The starting design is a nanobody that sits against a largely helical surface of a bacterial integrase, touching it with CDR2, CDR3 and part of the framework.

The integrase sequence, possibly a single domain: MAHLTNIKAQGRRYFYVTKYVGKQDFTTKTCKHIYSLGNARIALERLTLWILDNNFIPKELIEIGISIDDIKNWKERVENIIKRYSL

The starting nanobody: EVQLVESGGGLVKPGGSLRLSCAASGFPFDDYNMAWFRQAPGKEREFVSAIFLSGSTYAARSVKGRFTISRDNAKNSLYLQMNSLRAEDTAVYYCAAQGLYSLTLTRGSFEYWGQGTLVTVSS

Predicted structure:
Amino acid sequence: MAHLTNIKAQGRRYFYVTKYVGKQDFTTKTCKHIYSLGNARIALERLTLWILDNNFIPKELIEIGISIDDIKNWKERVENIIKRYSL
Amino acid sequence: EVQLVESGGGLVKPGGSLRLSCAASGFPFDDYNMAWFRQAPGKEREFVSAIFLSGSTYAARSVKGRFTISRDNAKNSLYLQMNSLRAEDTAVYYCAAQGLYSLTLTRGSFEYWGQGTLVTVSS
Repeated sequence: MAHLTNIKAQGRRYFYVTKYVGKQDFTTKTCKHIYSLGNARIALERLTLWILDNNFIPKELIEIGISIDDIKNWKERVENIIKRYSL
Repeated sequence: EVQLVESGGGLVKPGGSLRLSCAASGFPFDDYNMAWFRQAPGKEREFVSAIFLSGSTYAARSVKGRFTISRDNAKNSLYLQMNSLRAEDTAVYYCAAQGLYSLTLTRGSFEYWGQGTLVTVSS
């Protein structure tokens, strides 16, 4: 199950497609970033493009079973985060 | 009042070239992503090309390598250079704009649209 996450680093906010992977060797993290969407503006650009033309969706995301509805939901979350933090 | 006004459409032979323009007013053009869409008779509107604030440009597979999107922020204008035109490029072409702060939870990626300009590619 893949979902959108974001982290704040050095005053900038970065977005990732993240998957629960369970217990991992050499870390306490149970999730892994599987695709970097970039900062807020780049993430919005990519998600917008993928909705405009599905051929731009990375094959690795298609292979893990994401849907267009997932991408639309992620775009709305990025938009809301942009508004909330005035990015 | 927001306006997007397309121009430059017309009749052209296959293999020919045409340059579309879109004049924008009533919003901060420099802060908007811009795109061209088209709609052929009896078909759904389809994405043609986009230019994002990052400077990146994208084109649909059917037009990649033939169509080039560009913008001139000083003139509040968007352009589409169309080369090697084919009959299947016949459509009404629309200019559209998307802004970050205008992206309320409404449907659709693009909030402002022009009225369209007709391009006909015919022998």

All structures and binding effects described here are computed, not measured. Residues are numbered sequentially along each chain, not by an antibody scheme.

In the binder's CDR2, Ser54 and Tyr58 hydrogen-bond to target Glu45. Tyr58 also lies against target Leu49 and Phe56, while binder Phe52 covers target Glu45 and Thr48. The binder's Phe37, Phe47 and Phe110 gather around target Leu52, with Phe47 also reaching target Asp53. In CDR3, Leu100 rests on target Arg41 and Leu44. Each design mutates the template, meaning the best nanobody so far, and is compared with it.

The first design, Ser54Phe, replaces a serine that hydrogen-bonds to target Glu45. Predicted affinity falls sharply, and the nanobody can no longer be placed with confidence. Losing the hydroxyl probably matters, and the ring may fit poorly.

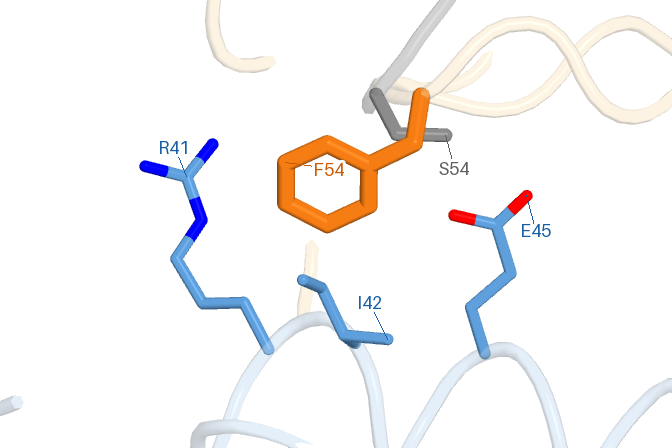
Ser54Phe near target Arg41, Ile42 and Glu45, with the old side chain gray, the new one orange and target residues blue. Each close-up shows one of several predicted models, with close polar atoms joined by dashes; the description keeps to bonds found in a majority of the models.

Ala59Tyr enlarges a CDR2 residue that only grazes target Phe56. The design ranks worse. No reliable binding geometry emerges, so a lack of room for tyrosine is only a guess.

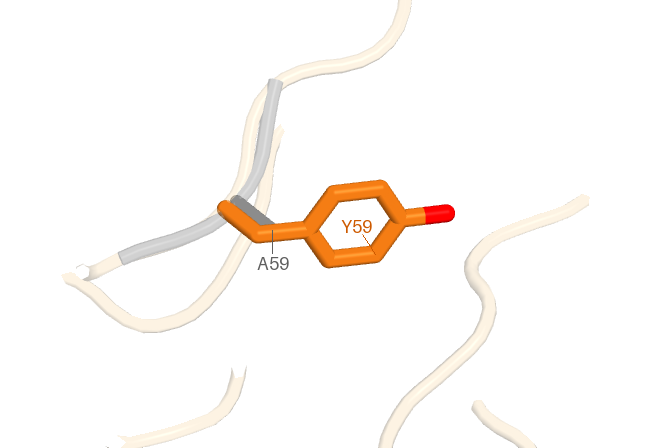
Ala59Tyr, with no target residue close enough to be drawn.

In CDR3, Gln98Glu puts a negative charge on a residue that lightly brushes target Thr48 and Lys75. The result is a predicted gain, and this design becomes the template. Glu98 forms a salt bridge with Lys75, which apparently outweighs the nearby like charge of target Glu79. Binder Phe52 also gains contact with target Leu49.

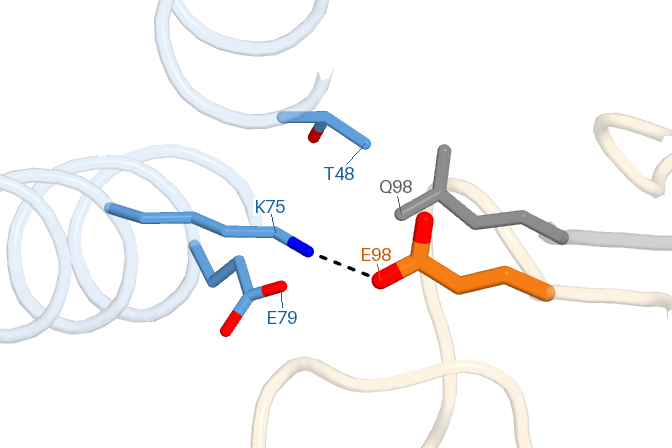
Gln98Glu beside target Thr48, Lys75 and Glu79.

Tyr58Leu exchanges the side chain that bonds to target Glu45 and lies against target Leu49 and Phe56. It is predicted to diminish binding greatly, leaving the complex uncertain. Leucine is hydrophobic but has neither the hydroxyl nor the broad ring, and both may be needed where polar and nonpolar surfaces meet.

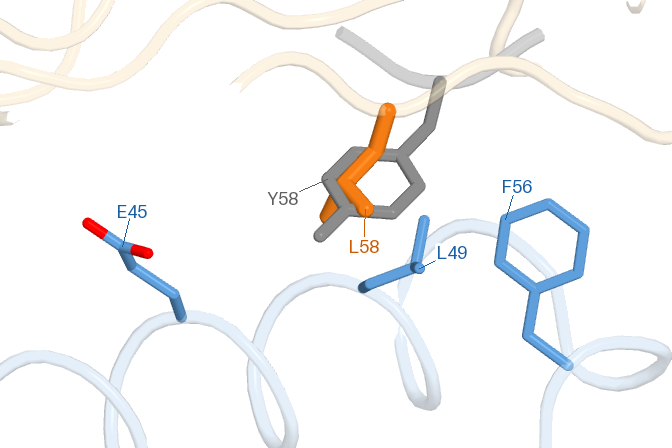
Tyr58Leu with target Glu45, Leu49 and Phe56.

Leu100Trp places a large ring where leucine touches target Arg41 and Leu44. Predicted affinity is essentially unchanged, and the template keeps leucine. Tryptophan retains both contacts and adds target Ile82, so touching more of the target does not by itself improve a design.

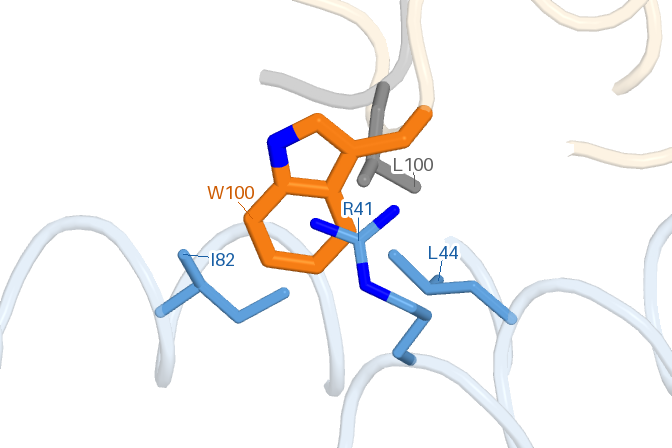
Leu100Trp among target Arg41, Leu44 and Ile82.

Ser56Thr adds a methyl group to another CDR2 serine, which in the template also hydrogen-bonds to target Glu45. A large predicted loss follows. Threonine keeps a hydroxyl yet makes only glancing contact with Glu45, perhaps because its branched side chain cannot adopt the orientation the bond requires.

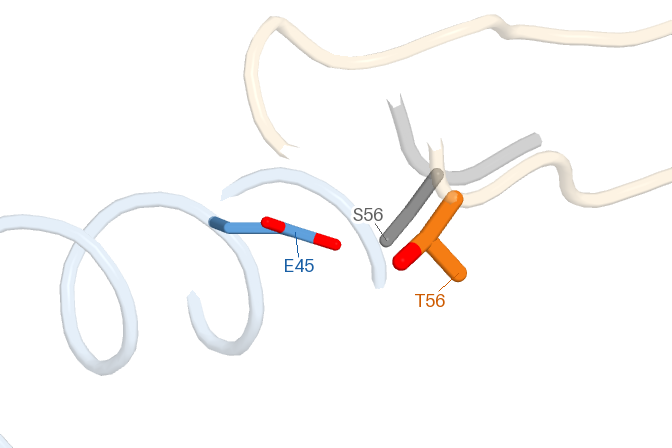
Ser56Thr next to target Glu45.

Phe52Asn substitutes a small amide for the ring that spans target Glu45, Thr48 and Leu49. This design ranks far worse and has no dependable placement. Asparagine probably cannot cover the nonpolar parts of those side chains as the ring does.

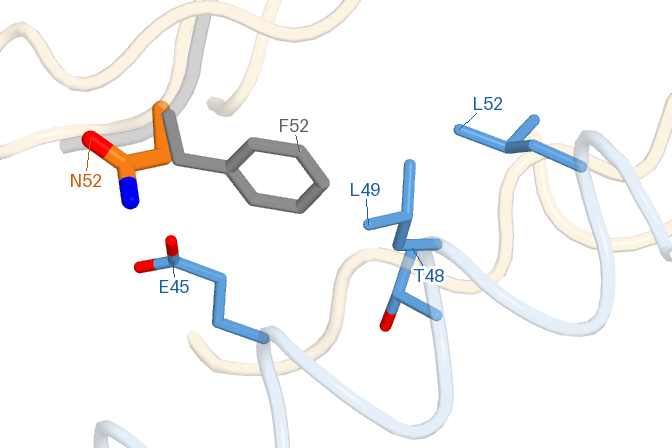
Phe52Asn with target Glu45, Thr48, Leu49 and Leu52.

Leu53Phe alters a CDR2 residue with no lasting target contact. Predicted affinity decreases. The new ring lies against target Arg41, an added contact that does not explain the loss.

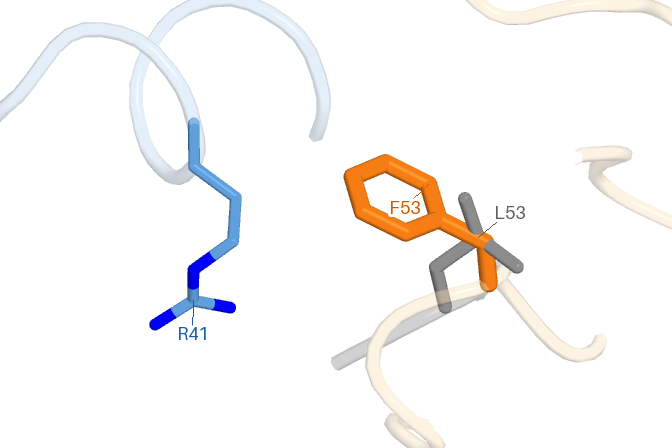
Leu53Phe beside target Arg41.

Phe52Glu puts an acid in place of the ring over target Glu45, Thr48 and Leu49. The predicted loss is large, and the binding geometry is unresolved. Missing aromatic packing is again the likely cause, possibly compounded by repulsion from Glu45.

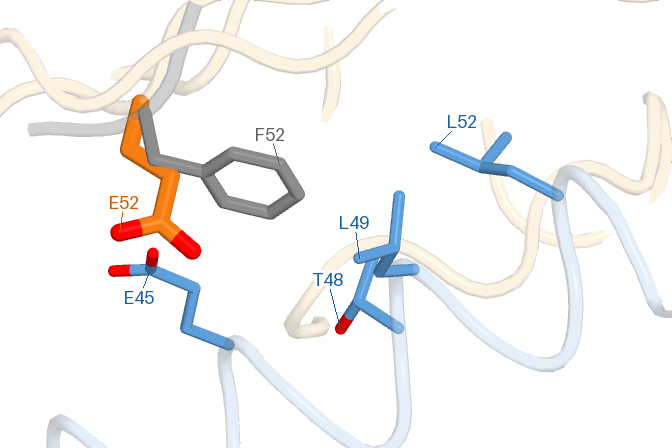
Phe52Glu near target Glu45, Thr48, Leu49 and Leu52.

Ser54Asn trades the hydroxyl bonded to target Glu45 for an amide. Predicted affinity falls steeply, with no trustworthy model of the complex. Asparagine can donate hydrogen bonds too, so the site seems to depend on serine's particular reach and geometry.

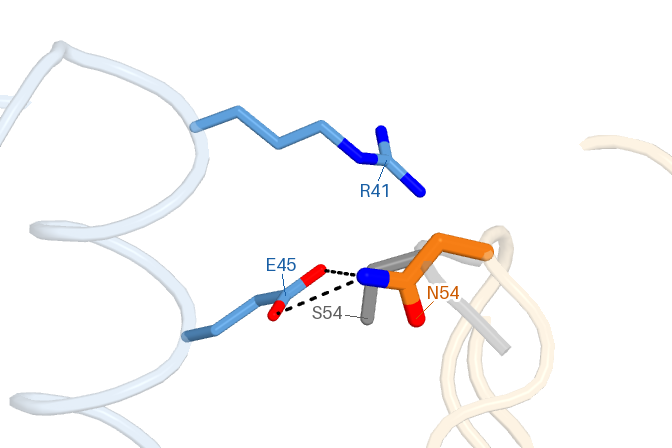
Ser54Asn with target Arg41 and Glu45.

In CDR3, Leu105Phe changes a side chain that rests against target Glu79. The design ranks about level with the template and is not carried forward. Phenylalanine makes no persistent target contact, which suggests that leucine's contact is worth little.

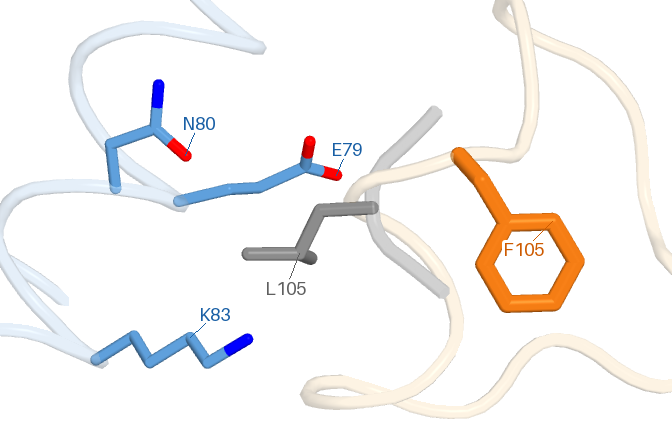
Leu105Phe near target Glu79, Asn80 and Lys83.

Glu98Arg reverses the charge that pairs with target Lys75 and lies near target Glu79. The mutation is predicted to diminish binding severely, and the nanobody's position becomes doubtful. Although arginine could in principle pair with Glu79, this position appears to depend more on complementing Lys75.

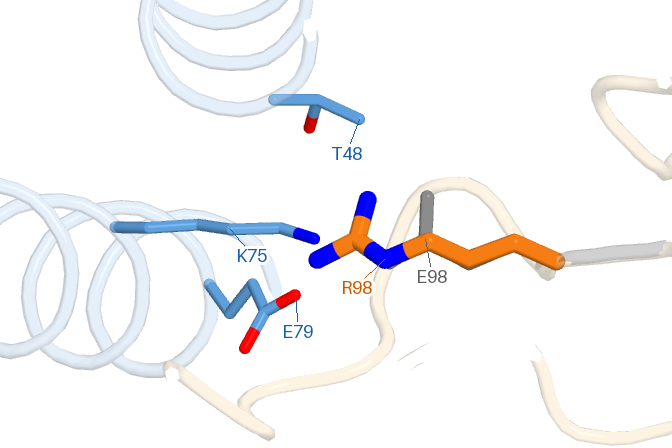
Glu98Arg with target Thr48, Lys75 and Glu79.

Ser54His brings an imidazole ring to the serine position bonded to target Glu45. The design ranks worse. Histidine lies against target Arg41 instead, and binder Arg107 picks up target Glu76, while binder Phe52 loses target Leu49 and binder Leu100 loses Arg41. The new contacts may make this loss milder than those with phenylalanine or asparagine, but none of the three seems to replace serine's hydrogen bond.

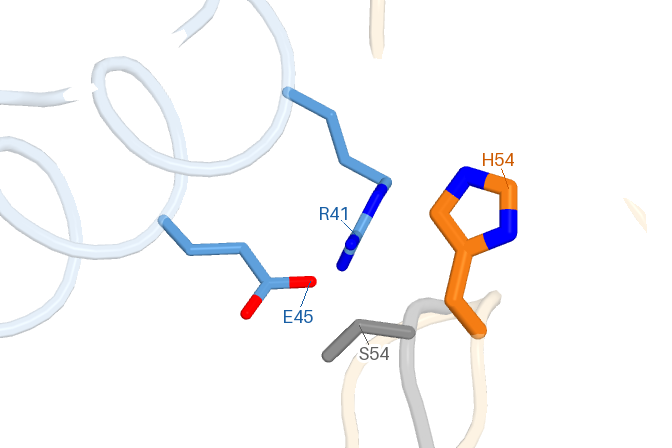
Ser54His beside target Arg41 and Glu45.

Phe52Leu swaps the ring on target Glu45, Thr48 and Leu49 for a smaller, branched hydrophobic group. Predicted affinity decreases greatly, and no convincing bound arrangement is found. Hydrophobicity alone appears insufficient, which points to the size and flat shape of phenylalanine.

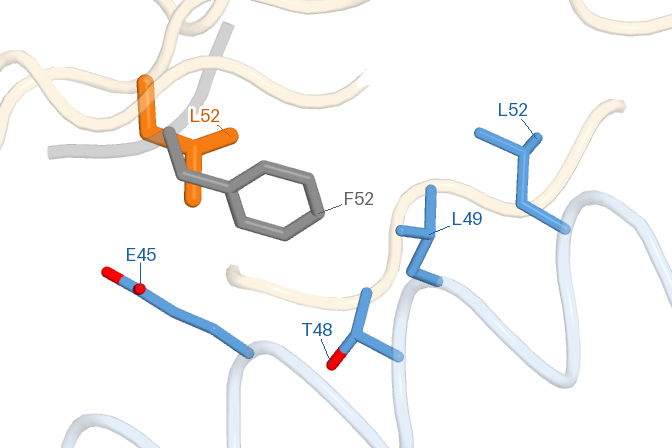
Phe52Leu among target Glu45, Thr48, Leu49 and Leu52.

Tyr58Arg introduces a positive charge where tyrosine bonds to target Glu45 and touches target Leu49 and Phe56. It brings a large predicted loss, and its contacts cannot be assigned reliably. Any attraction to Glu45 presumably fails to make up for the ring's fit against the two hydrophobic residues.

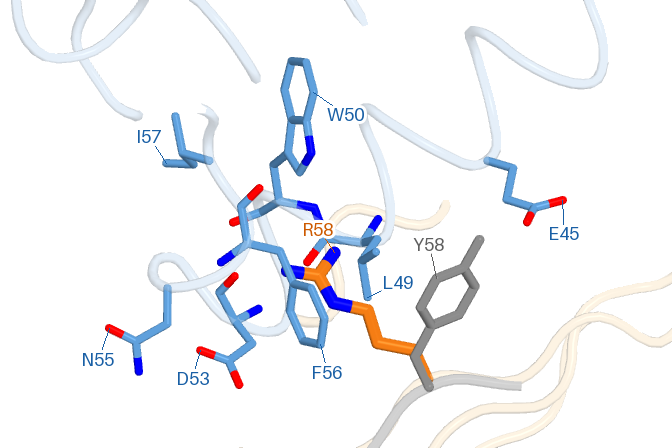
Tyr58Arg with surrounding target residues, including Glu45, Leu49 and Phe56.

Leu105Gly removes the side chain that leans on target Glu79. Predicted affinity rises, and Gly105 joins Glu98 in the template. Glycine has no stable target contact, but binder Leu100 shifts from target Leu44 to target Ile82. The benefit may be indirect, with a more flexible backbone letting CDR3 settle differently.

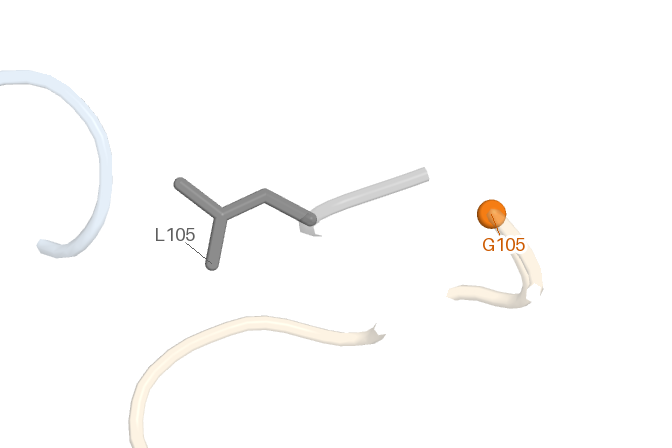
Leu105Gly, with no target residue near enough to appear.

On this template, Phe52Asn again replaces the ring covering target Glu45, Thr48 and Leu49. The design ranks far worse and lacks a well-defined complex. The change in CDR3 apparently does not relieve the need for aromatic packing in CDR2.

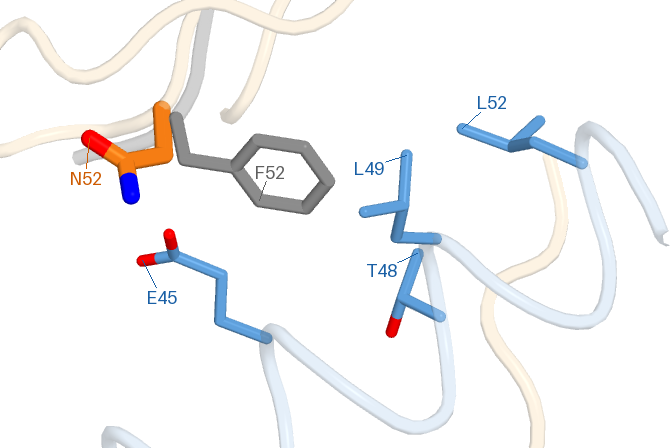
Phe52Asn shown against target Glu45, Thr48, Leu49 and Leu52.

Ser102Lys lengthens a CDR3 residue that has no regular target contact and gives it a positive charge. It is predicted to boost binding and enters the template. Lys102 forms a salt bridge with target Glu79, which seems to outweigh its closeness to target Lys75. The binder now presents an acid and a base to the target's base and acid.

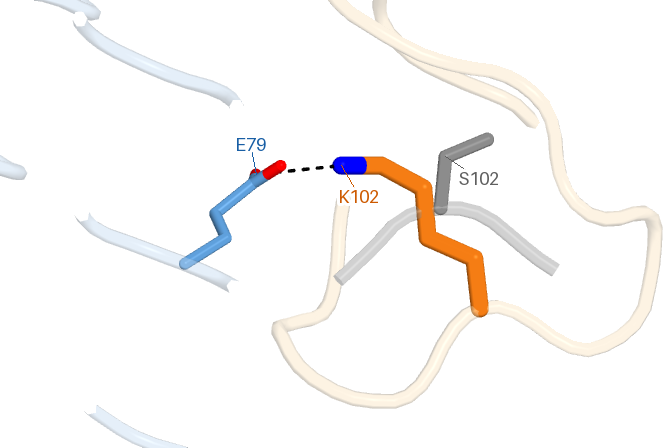
Ser102Lys next to target Glu79.

Glu98Gln restores the starting amide at the position paired with target Lys75 and close to target Glu79. Predicted affinity falls sharply, so Glu98 stays. Glutamine only skims target Thr48 and Lys75. Binder Leu100 regains target Leu44, and binder Tyr101 leaves target Lys83 to touch target Ile82 and hydrogen-bond to target Arg41. These contacts apparently cannot replace the salt bridge, and without the acid, repulsion between binder Lys102 and target Lys75 may count for more.

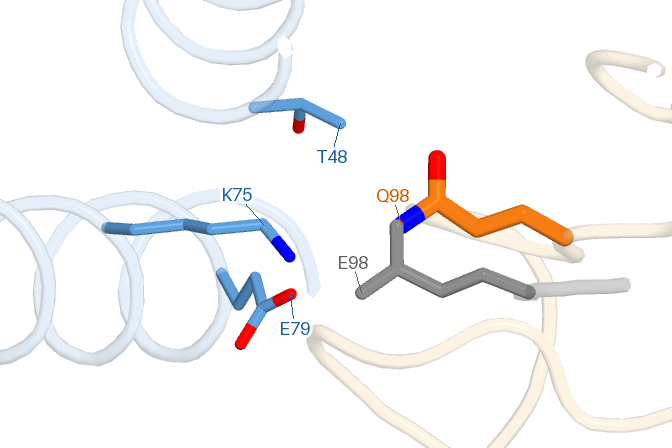
Glu98Gln beside target Thr48, Lys75 and Glu79.

The best design overall carries Gln98Glu, Ser102Lys and Leu105Gly. It ranks far better than the start, and its interface is predicted with confidence.

Its sequence: EVQLVESGGGLVKPGGSLRLSCAASGFPFDDYNMAWFRQAPGKEREFVSAIFLSGSTYAARSVKGRFTISRDNAKNSLYLQMNSLRAEDTAVYYCAAEGLYKLTGTRGSFEYWGQGTLVTVSS

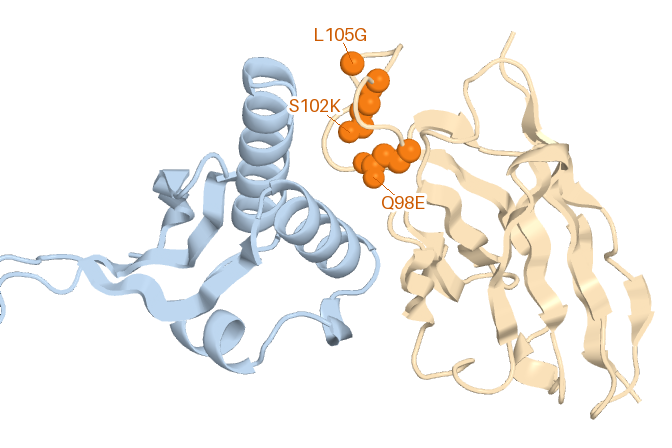
The final complex, with the target pale blue, the binder pale orange and the Gln98Glu, Ser102Lys and Leu105Gly sites as orange spheres.

Against this target, the predictions favor a closely fitted CDR2 around target Glu45: serines at binder positions 54 and 56, phenylalanine at 52 for broad packing, and tyrosine at 58 for both a hydrogen bond and hydrophobic contact. Even conservative replacements there bring large predicted losses, and the aromatic residues tried at binder positions 53 and 59 are also disfavored. The binder's Phe37, Phe47 and Phe110 still surround target Leu52 in the best design, though no mutation tests them.

In CDR3, the predictions favor complementary charges, with an acid at 98 for target Lys75 and a lysine at 102 for target Glu79, and they penalize a neutral amide or a positive charge at 98. Binder position 100 accepts either leucine or tryptophan, and in the best design its leucine lies against target Glu79, Ile82 and Lys83. Extra bulk brings no predicted benefit there or at binder position 105, where glycine is preferred.